# Substitutions in a nanobody modelled against a bacterial Pleckstrin homology domain protein

The target is a bacterial Pleckstrin homology domain-containing protein from Companilactobacillus halodurans.

Target sequence: MISSIKTTSCFKFSLRKNVMTMFSYIQIIGQSTDAYKGYVDYSISKDKLSITLVRGMRKIKRIIIPISKITDINVGIFYGEDKISFIYDSKQFVFLNTGYGETQYFKDHFLRAVNAYQHTVSF

Starting nanobody, numbered sequentially along the chain: QVQLQESGGGLVQPGGSLRLSCAASGSTLNPFASGWYRQTPGNQRELVATIYLGGGKDYADSLKGRFTISRENAENTVYLQMNSLKPEDTAIYYCKYGLFVKGGSLKAYWGQGTQVTVSS

This is the structural model for those sequences.
């Protein structure tokens, strides 16, 4: 059953930029100074994933992740919901569904982007 | 080293069906994507269908509804069920596996191709 009930709430359209802005709940697991848990905005381009970290209402950091530097992509289940993770810069980035369908949406777009990138570098 | 073996191609009449198989050999695989591309003489390979880790699927727009991709993880095998075949589906069909080598970079593995010919 395709449910339109609020699964699309995992992204937002920015009227001020006329562009789609996606969000997801993530954990960044590494050394304690690099640890993070929370909702982030992200975007995926042809060759990179951009993540904007927030604390409270403030943007604190933007992480630009070249797809070429991503390793160890894993997909699994966490409490019955999709979980996707990868390694970048010796840190684990974990995307978890918190009830908005955000992880499924990220997974589909991210894997599509990785596959498309791989196709261009195979030439 | 991963080797891919396509099978299931051949000659079929318009309106017929074929099921392509692509089996991978080698060590245990966990491809982030696997799928099918096709090529006619003088043209670039074009996407037919991809199945992603976690079950997501992409199809070329012109083929949606006639072709179904699936994967049997236990056998490292990806399938393409092709129904309602048309002469314009005539091409060499290639399977592709996209992998991350353990702790390493992206790699793509391609099969040698299997001919599908749709003709009266």
């Amino acid at each position: 059953m395709i449910s339109s009930i609020k699964t699309t709430s995992c992204f937002k359209f920015s009227l001020r930029k006329n562009v789609m802005t996606m969000f997801s709940y993530i954990q960044i697991i590494g050394q304690s100074t690099d640890a993070y848990k929370g909702y982030v905005d992200y975007s995926i381009s042809k060759d990179k994933l951009s993540i904007t970290l927030v604390r409270g209402m403030r943007k604190i950091k933007r992480i630009i992740i070249p797809i070429s530097k991503i390793t160890d992509i894993n997909v699994g289940i966490f409490y019955g919901e999709d979980k996707i993770s990868f390694i970048y810069d010796s840190k684990q980035f974990v995307f978890l569904n918190t009830g908005y369908g955000e992880t499924q949406y990220f997974k589909d777009h991210f894997l599509r982007a990785v596959n498309a990138y791989q196709h261009t570098v195979s030439f | 080293q991963v080797q891919l073996q396509e099978s299931g191609g051949g000659l079929v009449q318009p309106g017929g069906s074929l099921r392509l198989s692509c089996a991978a050999s080698g060590s245990t695989l966990n491809p982030f994507a696997s799928g099918w591309y096709r090529q006619t003489p003088g043209n670039q390979r074009e996407l037919v269908a991809t199945i992603y880790l976690g079950g997501g699927k992409d199809y070329a727009d012109s083929l949606k509804g006639r072709f179904t991709i699936s994967r049997e993880n236990a056998e490292n095998t990806v399938y393409l069920q092709m129904n309602s075949l048309k002469p314009e589906d005539t091409a060499i069909y290639y399977c592709k596996y996209g992998l991350f080598v353990k702790g390493g970079s992206l790699k793509a593995y391609w099969g040698q191709g299997t001919q599908v010919t749709v003709s009266s």

All structures and binding effects here are computed rather than measured, so they may be mistaken.

## Step 1: G54L and F100I

The nanobody's Gly54, in CDR2, grazes target Val75 and Lys107, while its Phe100, in CDR3, rests against target Ile70, Thr71 and Ile73. Together, the substitutions are predicted to impair binding, so the starting design remains the baseline.

The variant has no reliable pose. Leucine may restrict a turn that needs glycine's flexibility, or branched isoleucine may fit poorly where a flat ring lay.

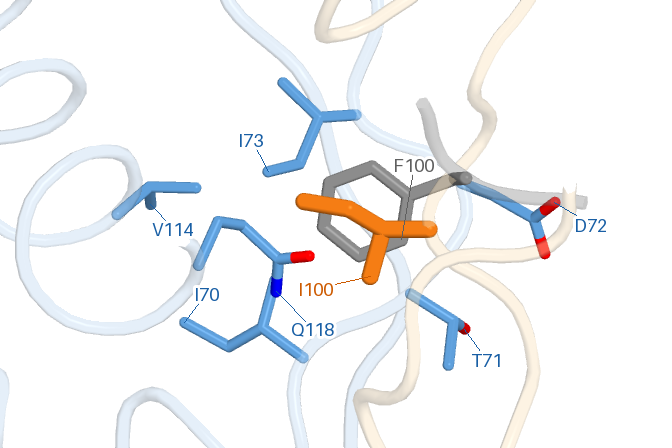
F100I near target Ile70, Thr71 and Ile73, with the old side chain gray, the new one orange and target residues blue. In every panel, a dashed line is a polar contact in that particular model; the text counts only contacts that most of the models share.

## Step 2: G98K

Gly98 in the binder's CDR3 makes only glancing contact with target Gln118. Lysine here is predicted to destabilize the complex, and the baseline stays.

No dependable pose emerges. A long, charged side chain may be hard to accommodate so close to the target's helix.

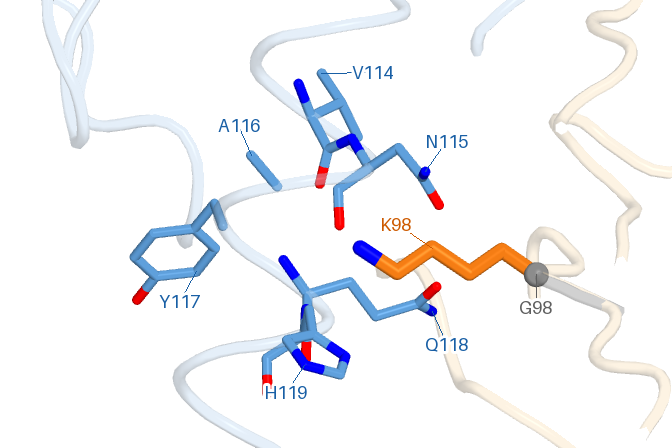
G98K laid onto the baseline pose, beside target Asn115, Gln118 and His119.

## Step 3: A33E

Ala33, in CDR1, sits against target Asn115. The change to glutamate is predicted to impair binding and is dropped.

The model cannot place this variant confidently. Alanine's methyl group probably occupies a tight space, where a larger carboxylate would lose water without adequate compensation.

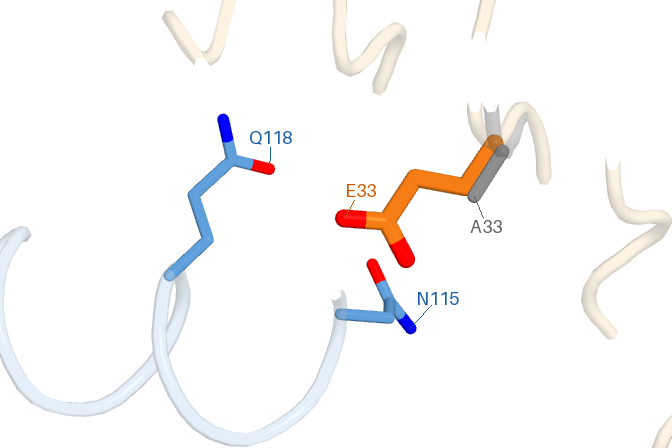
A33E overlaid on the baseline pose, near target Asn115 and Gln118.

## Step 4: Y52F and A108S

The binder's Tyr52, in CDR2, lies across Leu111, Arg112 and Asn115 of the target helix. Its Ala108, in CDR3, meets target Gln118. The pair is predicted to destabilize the complex, and neither is kept.

Phenylalanine retains the ring but loses the hydroxyl, while serine makes a small nonpolar contact polar. Either could matter, and the uncertain pose does not say which.

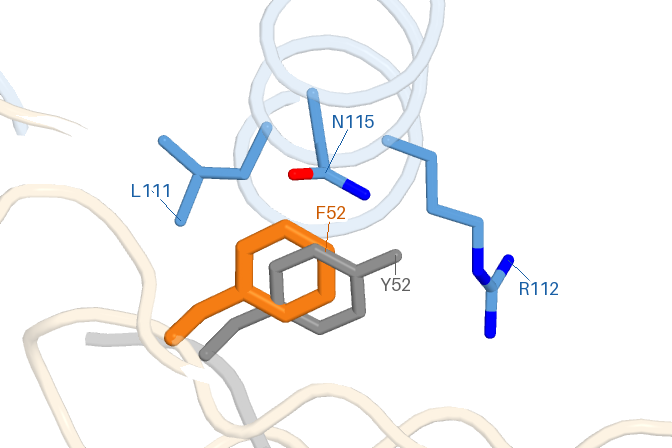
Y52F with target Leu111, Arg112 and Asn115.

## Step 5: Y52I

This time Tyr52 changes alone, giving up the ring that covers target Leu111, Arg112 and Asn115. Isoleucine is predicted to impair binding relative to the baseline, so tyrosine stays.

There is no trustworthy pose to inspect. Hydrophobicity alone seems insufficient: tyrosine offers a broad face and a polar tip, which plausibly suit this mix of leucine, arginine and asparagine.

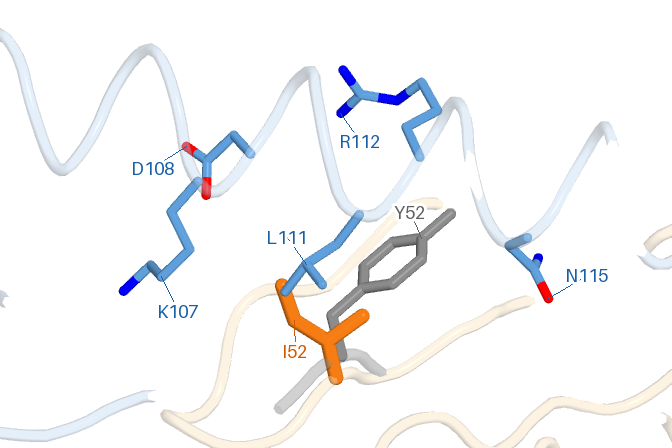
Y52I superimposed on the baseline pose, by target Leu111, Arg112 and Asn115.

## Step 6: Y52V and K107N

Tyr52, the binder's contact with target Leu111, Arg112 and Asn115, becomes valine. The binder's own Lys107, in CDR3, has a backbone hydrogen bond with target Gln118 and becomes asparagine. This combination is predicted to destabilize the complex and is set aside.

Its placement is unresolved. Asparagine could in principle keep a backbone bond, so step 5 makes the lost ring the likelier cause, though neither substitution is isolated.

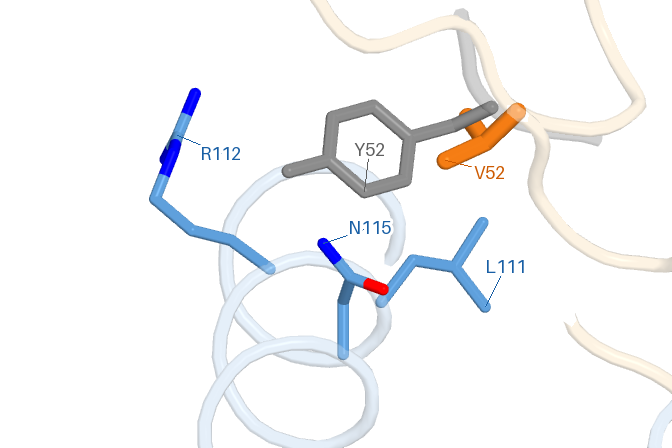
Y52V laid onto the baseline pose, facing target Leu111, Arg112 and Asn115.

## Step 7: L53F and G56K

In CDR2, Leu53 touches Val75 on a target strand, and Gly56 has no consistent target contact. Changing both is predicted to impair binding, leaving the baseline as it was.

No clear binding geometry results. A rigid ring may be awkward beside Val75, or lysine may disturb the shape of the loop.

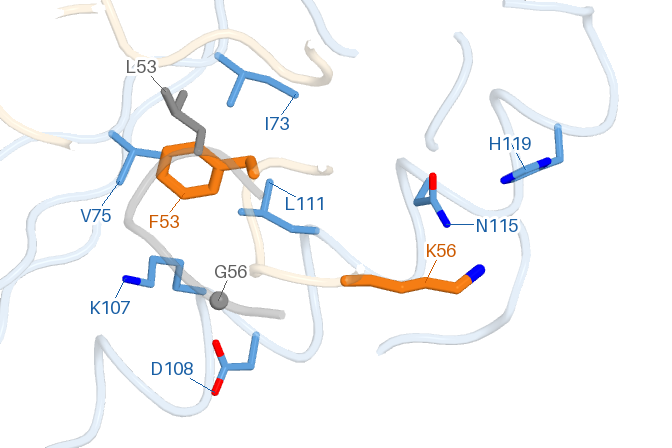
L53F and G56K, with target residues including Ile73, Val75, Lys107 and Asp108.

## Step 8: A108P

The binder's Ala108 lies against target Gln118. Proline in its place is predicted to destabilize the complex, so alanine is retained.

The variant does not settle into a credible pose. Proline removes a backbone NH and restricts backbone angles, which could distort the part of CDR3 running past Gln118.

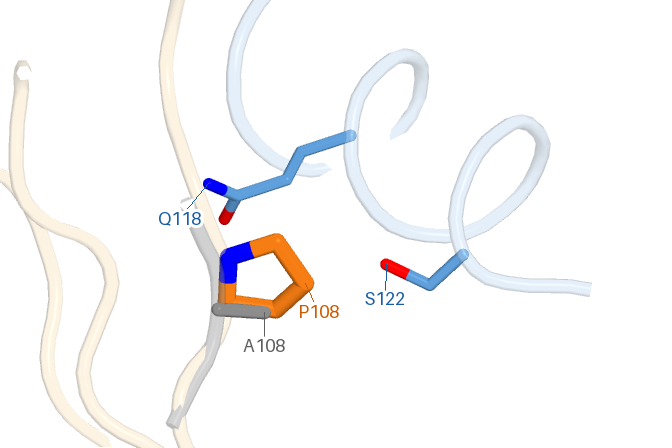
A108P overlaid on the baseline pose, near target Gln118 and Ser122.

## Step 9: A33T and L106S

Ala33 contacts target Asn115, and Leu106 in CDR3 nestles against target Val114, Tyr117 and Gln118. The double substitution is predicted to impair binding and is not carried forward.

With the pose uncertain, two explanations remain open. Threonine may crowd Asn115, and serine is probably too short and polar to replace leucine's hydrophobic contact.

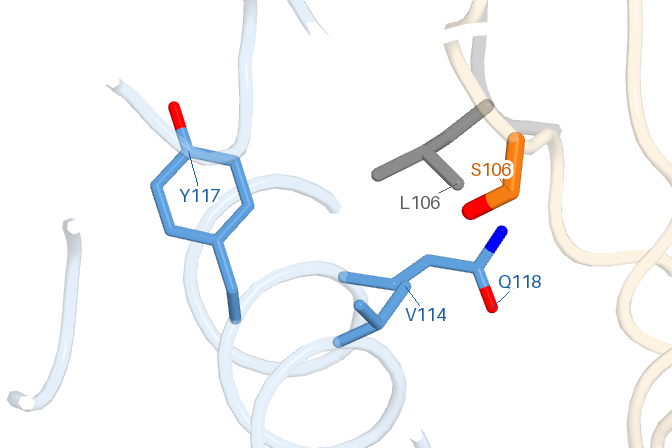
L106S placed on the baseline pose, beside target Val114, Tyr117 and Gln118.

## Step 10: L53M

The binder's Leu53, which touches target Val75, becomes methionine. This is predicted to improve binding, and the variant becomes the baseline.

Met53 keeps the Val75 contact and also reaches target Ile73 and Asn74. Its flexible, unbranched side chain probably follows this surface better than leucine does. The predicted gain comes despite the loss of a hydrogen bond between the binder's Lys96 and target Asn115.

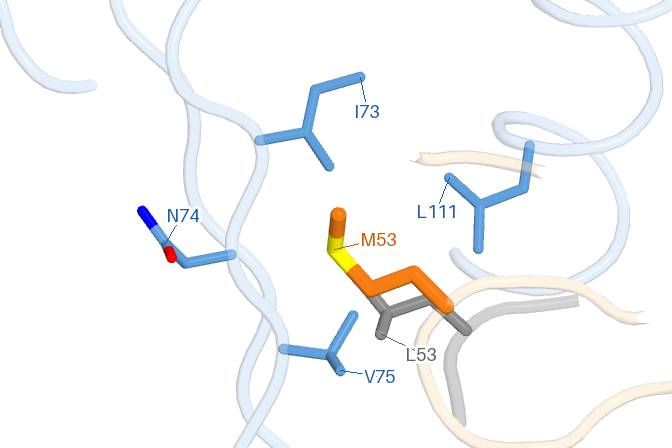
L53M with target Ile73, Asn74, Val75 and Leu111.

## Step 11: F100L

On the Met53 baseline, Phe100 still leans on target Ile70, Thr71 and Ile73. Leucine is predicted to destabilize the complex severely and is discarded.

The change looks conservative, yet no reliable pose survives. Leucine's forked shape may be a poor match for the space the flat ring occupies.

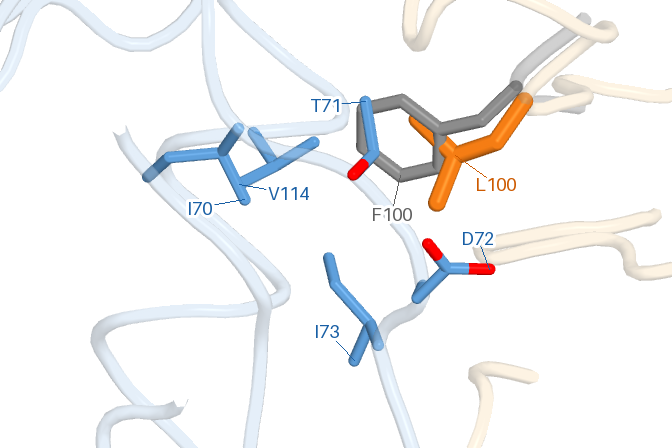
F100L laid onto the baseline pose, near target Ile70, Thr71 and Ile73.

## Step 12: F100I and G104I

Both positions are in CDR3: Phe100 contacts target Ile70, Thr71 and Ile73, and Gly104 brushes Ile70 and Thr71. Two isoleucines here are predicted to impair binding greatly, and the baseline holds.

The model finds no convincing arrangement. Branching next to the backbone may constrain the loop or crowd the target, but the blame cannot be divided between the positions.

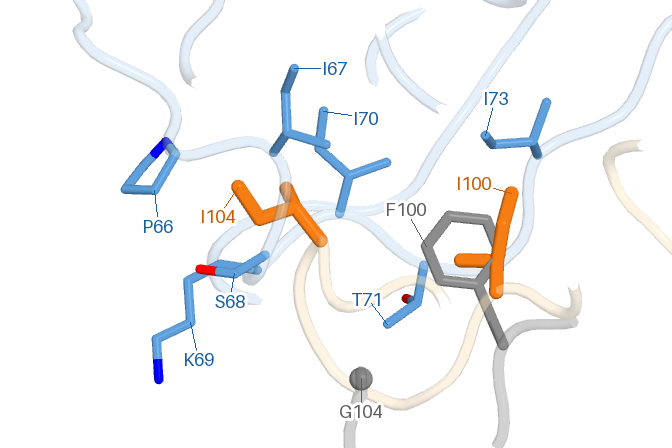
F100I and G104I overlaid on the baseline pose, with target residues including Lys69, Ile70, Thr71 and Ile73.

## Step 13: F100G

Glycine removes the whole Phe100 side chain, which lies against target Ile70, Thr71 and Ile73. Binding is predicted to stay about the same, so the baseline keeps phenylalanine.

Gly100 makes no lasting target contact. However, the binder's Phe32 now reaches target Ile73 and Leu111, and Lys96 hydrogen-bonds to the backbone of target Asn115, which may compensate. Read with step 11, this suggests that an ill-fitting side chain at position 100 costs more than having none.

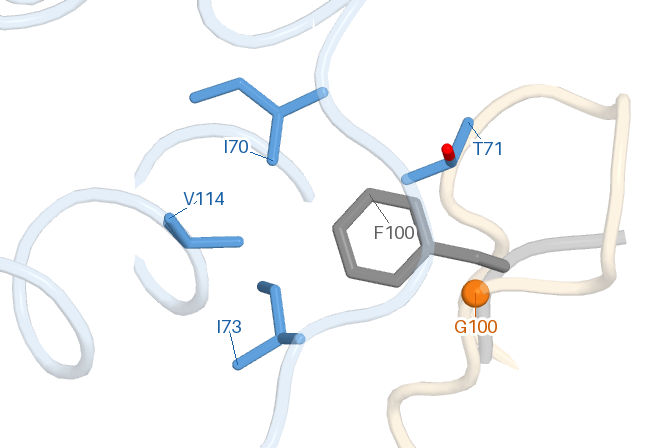
F100G with target Ile70, Thr71, Ile73 and Val114.

## Step 14: Y52A

Alanine strips away the Tyr52 ring that spans target Leu111, Arg112 and Asn115. The substitution is predicted to destabilize the complex sharply and is rejected.

No pose can be assigned with confidence. Unlike Phe100, this aromatic residue appears hard to do without, probably because a methyl group leaves too much of the helix uncovered.

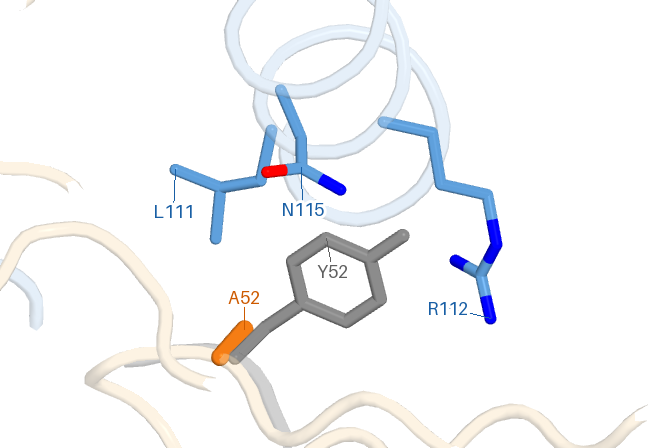
Y52A superimposed on the baseline pose, opposite target Leu111, Arg112 and Asn115.

## Step 15: A33Q and K96M

Ala33 adjoins target Asn115, and in this baseline Lys96 of CDR3 hydrogen-bonds to target His119. Replacing both is predicted to impair binding substantially, so neither change is adopted.

The pose is again uncertain. Methionine lacks lysine's hydrogen-bonding amino group, and glutamine may be too large for position 33. Either or both could be responsible.

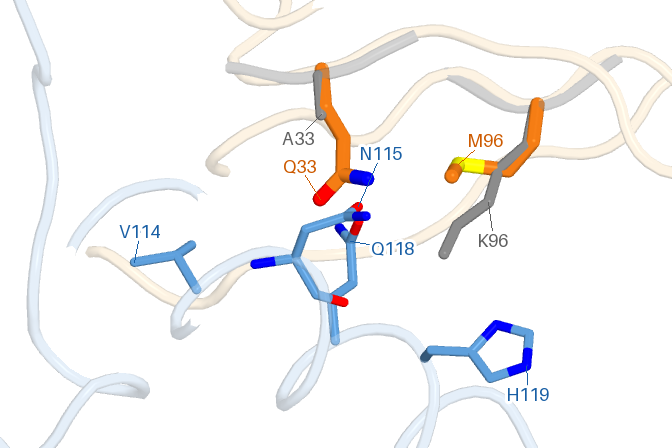
A33Q and K96M laid onto the baseline pose, by target Val114, Asn115, Gln118 and His119.

## Step 16: F32H and F100M

Phe32, in CDR1, sits against target Val114, Asn115 and Gln118, while Phe100 covers Ile70, Thr71 and Ile73. The pair is predicted to destabilize the complex markedly, and both phenylalanines stay.

No well-defined pose is found. Histidine's smaller, polar ring may suit Val114 poorly, though methionine could also be a misfit at position 100.

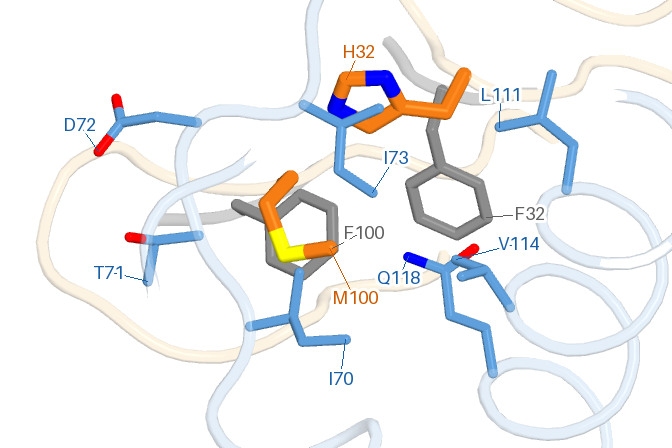
F32H and F100M, with target residues including Ile70, Ile73, Val114 and Gln118.

## Step 17: G104T

The binder's Gly104 lightly touches target Ile70 and Thr71. Threonine is predicted to impair binding, and glycine is kept.

Thr104 only skims Thr71, so the added side chain gains no real contact. It may also restrict a backbone conformation that glycine adopts easily.

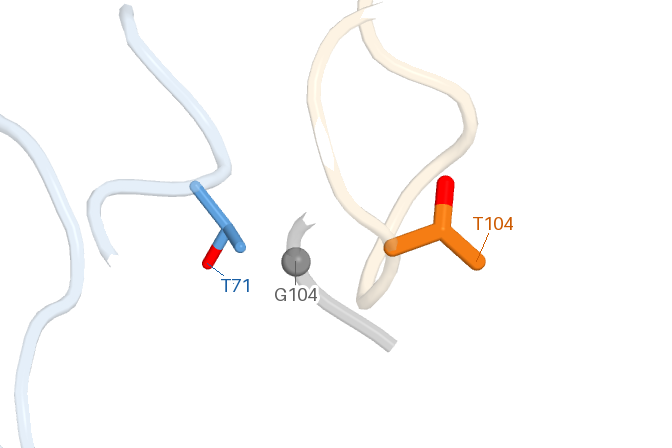
G104T beside target Thr71.

## Step 18: T28I and G98V

Thr28, in CDR1, has no consistent target contact, and Gly98 only grazes target Gln118. Together, the substitutions are predicted to improve binding greatly, and both enter the baseline.

Val98 now sits against Gln118, while Ile28 still makes no steady contact. The pose shifts: the binder's Phe32 gains target Ile73 and Leu111, and Lys96 hydrogen-bonds to the backbone of Asn115. Meanwhile Phe32 leaves Gln118, Ala33 leaves Asn115, and Met53 leaves Ile73.

Compact, uncharged valine plausibly fills a space that lysine could not use in step 2. Ile28 might contribute by shaping CDR1, however, so neither substitution can take sole credit.

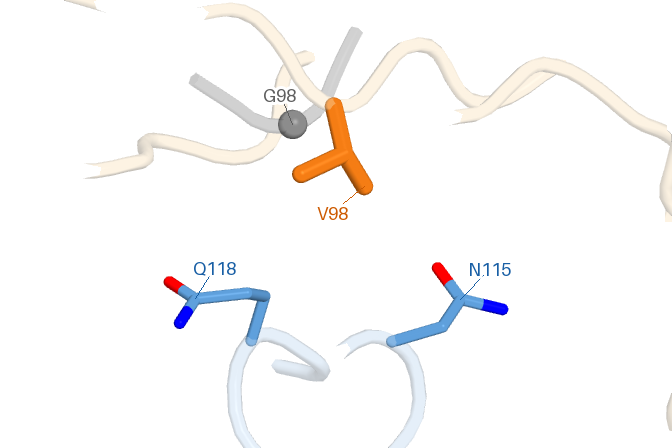
G98V with target Asn115 and Gln118.

## The resulting design

The best design carries T28I, L53M and G98V. It is predicted to bind far better than the starting nanobody, with moderate confidence in the modelled interface.

Final sequence: QVQLQESGGGLVQPGGSLRLSCAASGSILNPFASGWYRQTPGNQRELVATIYMGGGKDYADSLKGRFTISRENAENTVYLQMNSLKPEDTAIYYCKYVLFVKGGSLKAYWGQGTQVTVSS

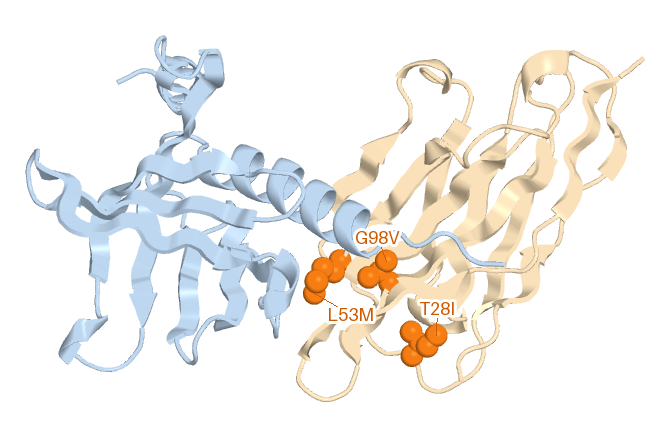
The whole final complex, with the target pale blue, the binder pale orange and the side chains that differ from the start as orange spheres.

## What this target wants from a binder

The predictions favor covering the target helix from Leu111 to Gln118 with aromatic side chains, supported by polar contacts. The binder's Tyr52 spans Leu111, Arg112 and Asn115, and Phe32 bridges Ile73 to Leu111, Val114 and Asn115. Asp58 forms a salt bridge with target Arg112, and Lys96 hydrogen-bonds to Asn115.

Around target Gln118, the models favor nonpolar residues of modest size: Val98, Leu106 and Ala108. Flexible Met53 suits target Val75, and Gly104 forms a backbone-to-backbone hydrogen bond with target Asp72. Phe100 contacts Ile73, although glycine there is predicted to do about as well. In the framework, Tyr37 and Trp110 meet target His119, and Arg45 meets Phe123; these positions are untested.

The predictions argue against shrinking Tyr52, placing glutamate at 33 or lysine at 98, and using leucine at 100, threonine at 104 or proline at 108. Every variant that enlarges Ala33 also fares worse, although only glutamate is tested alone.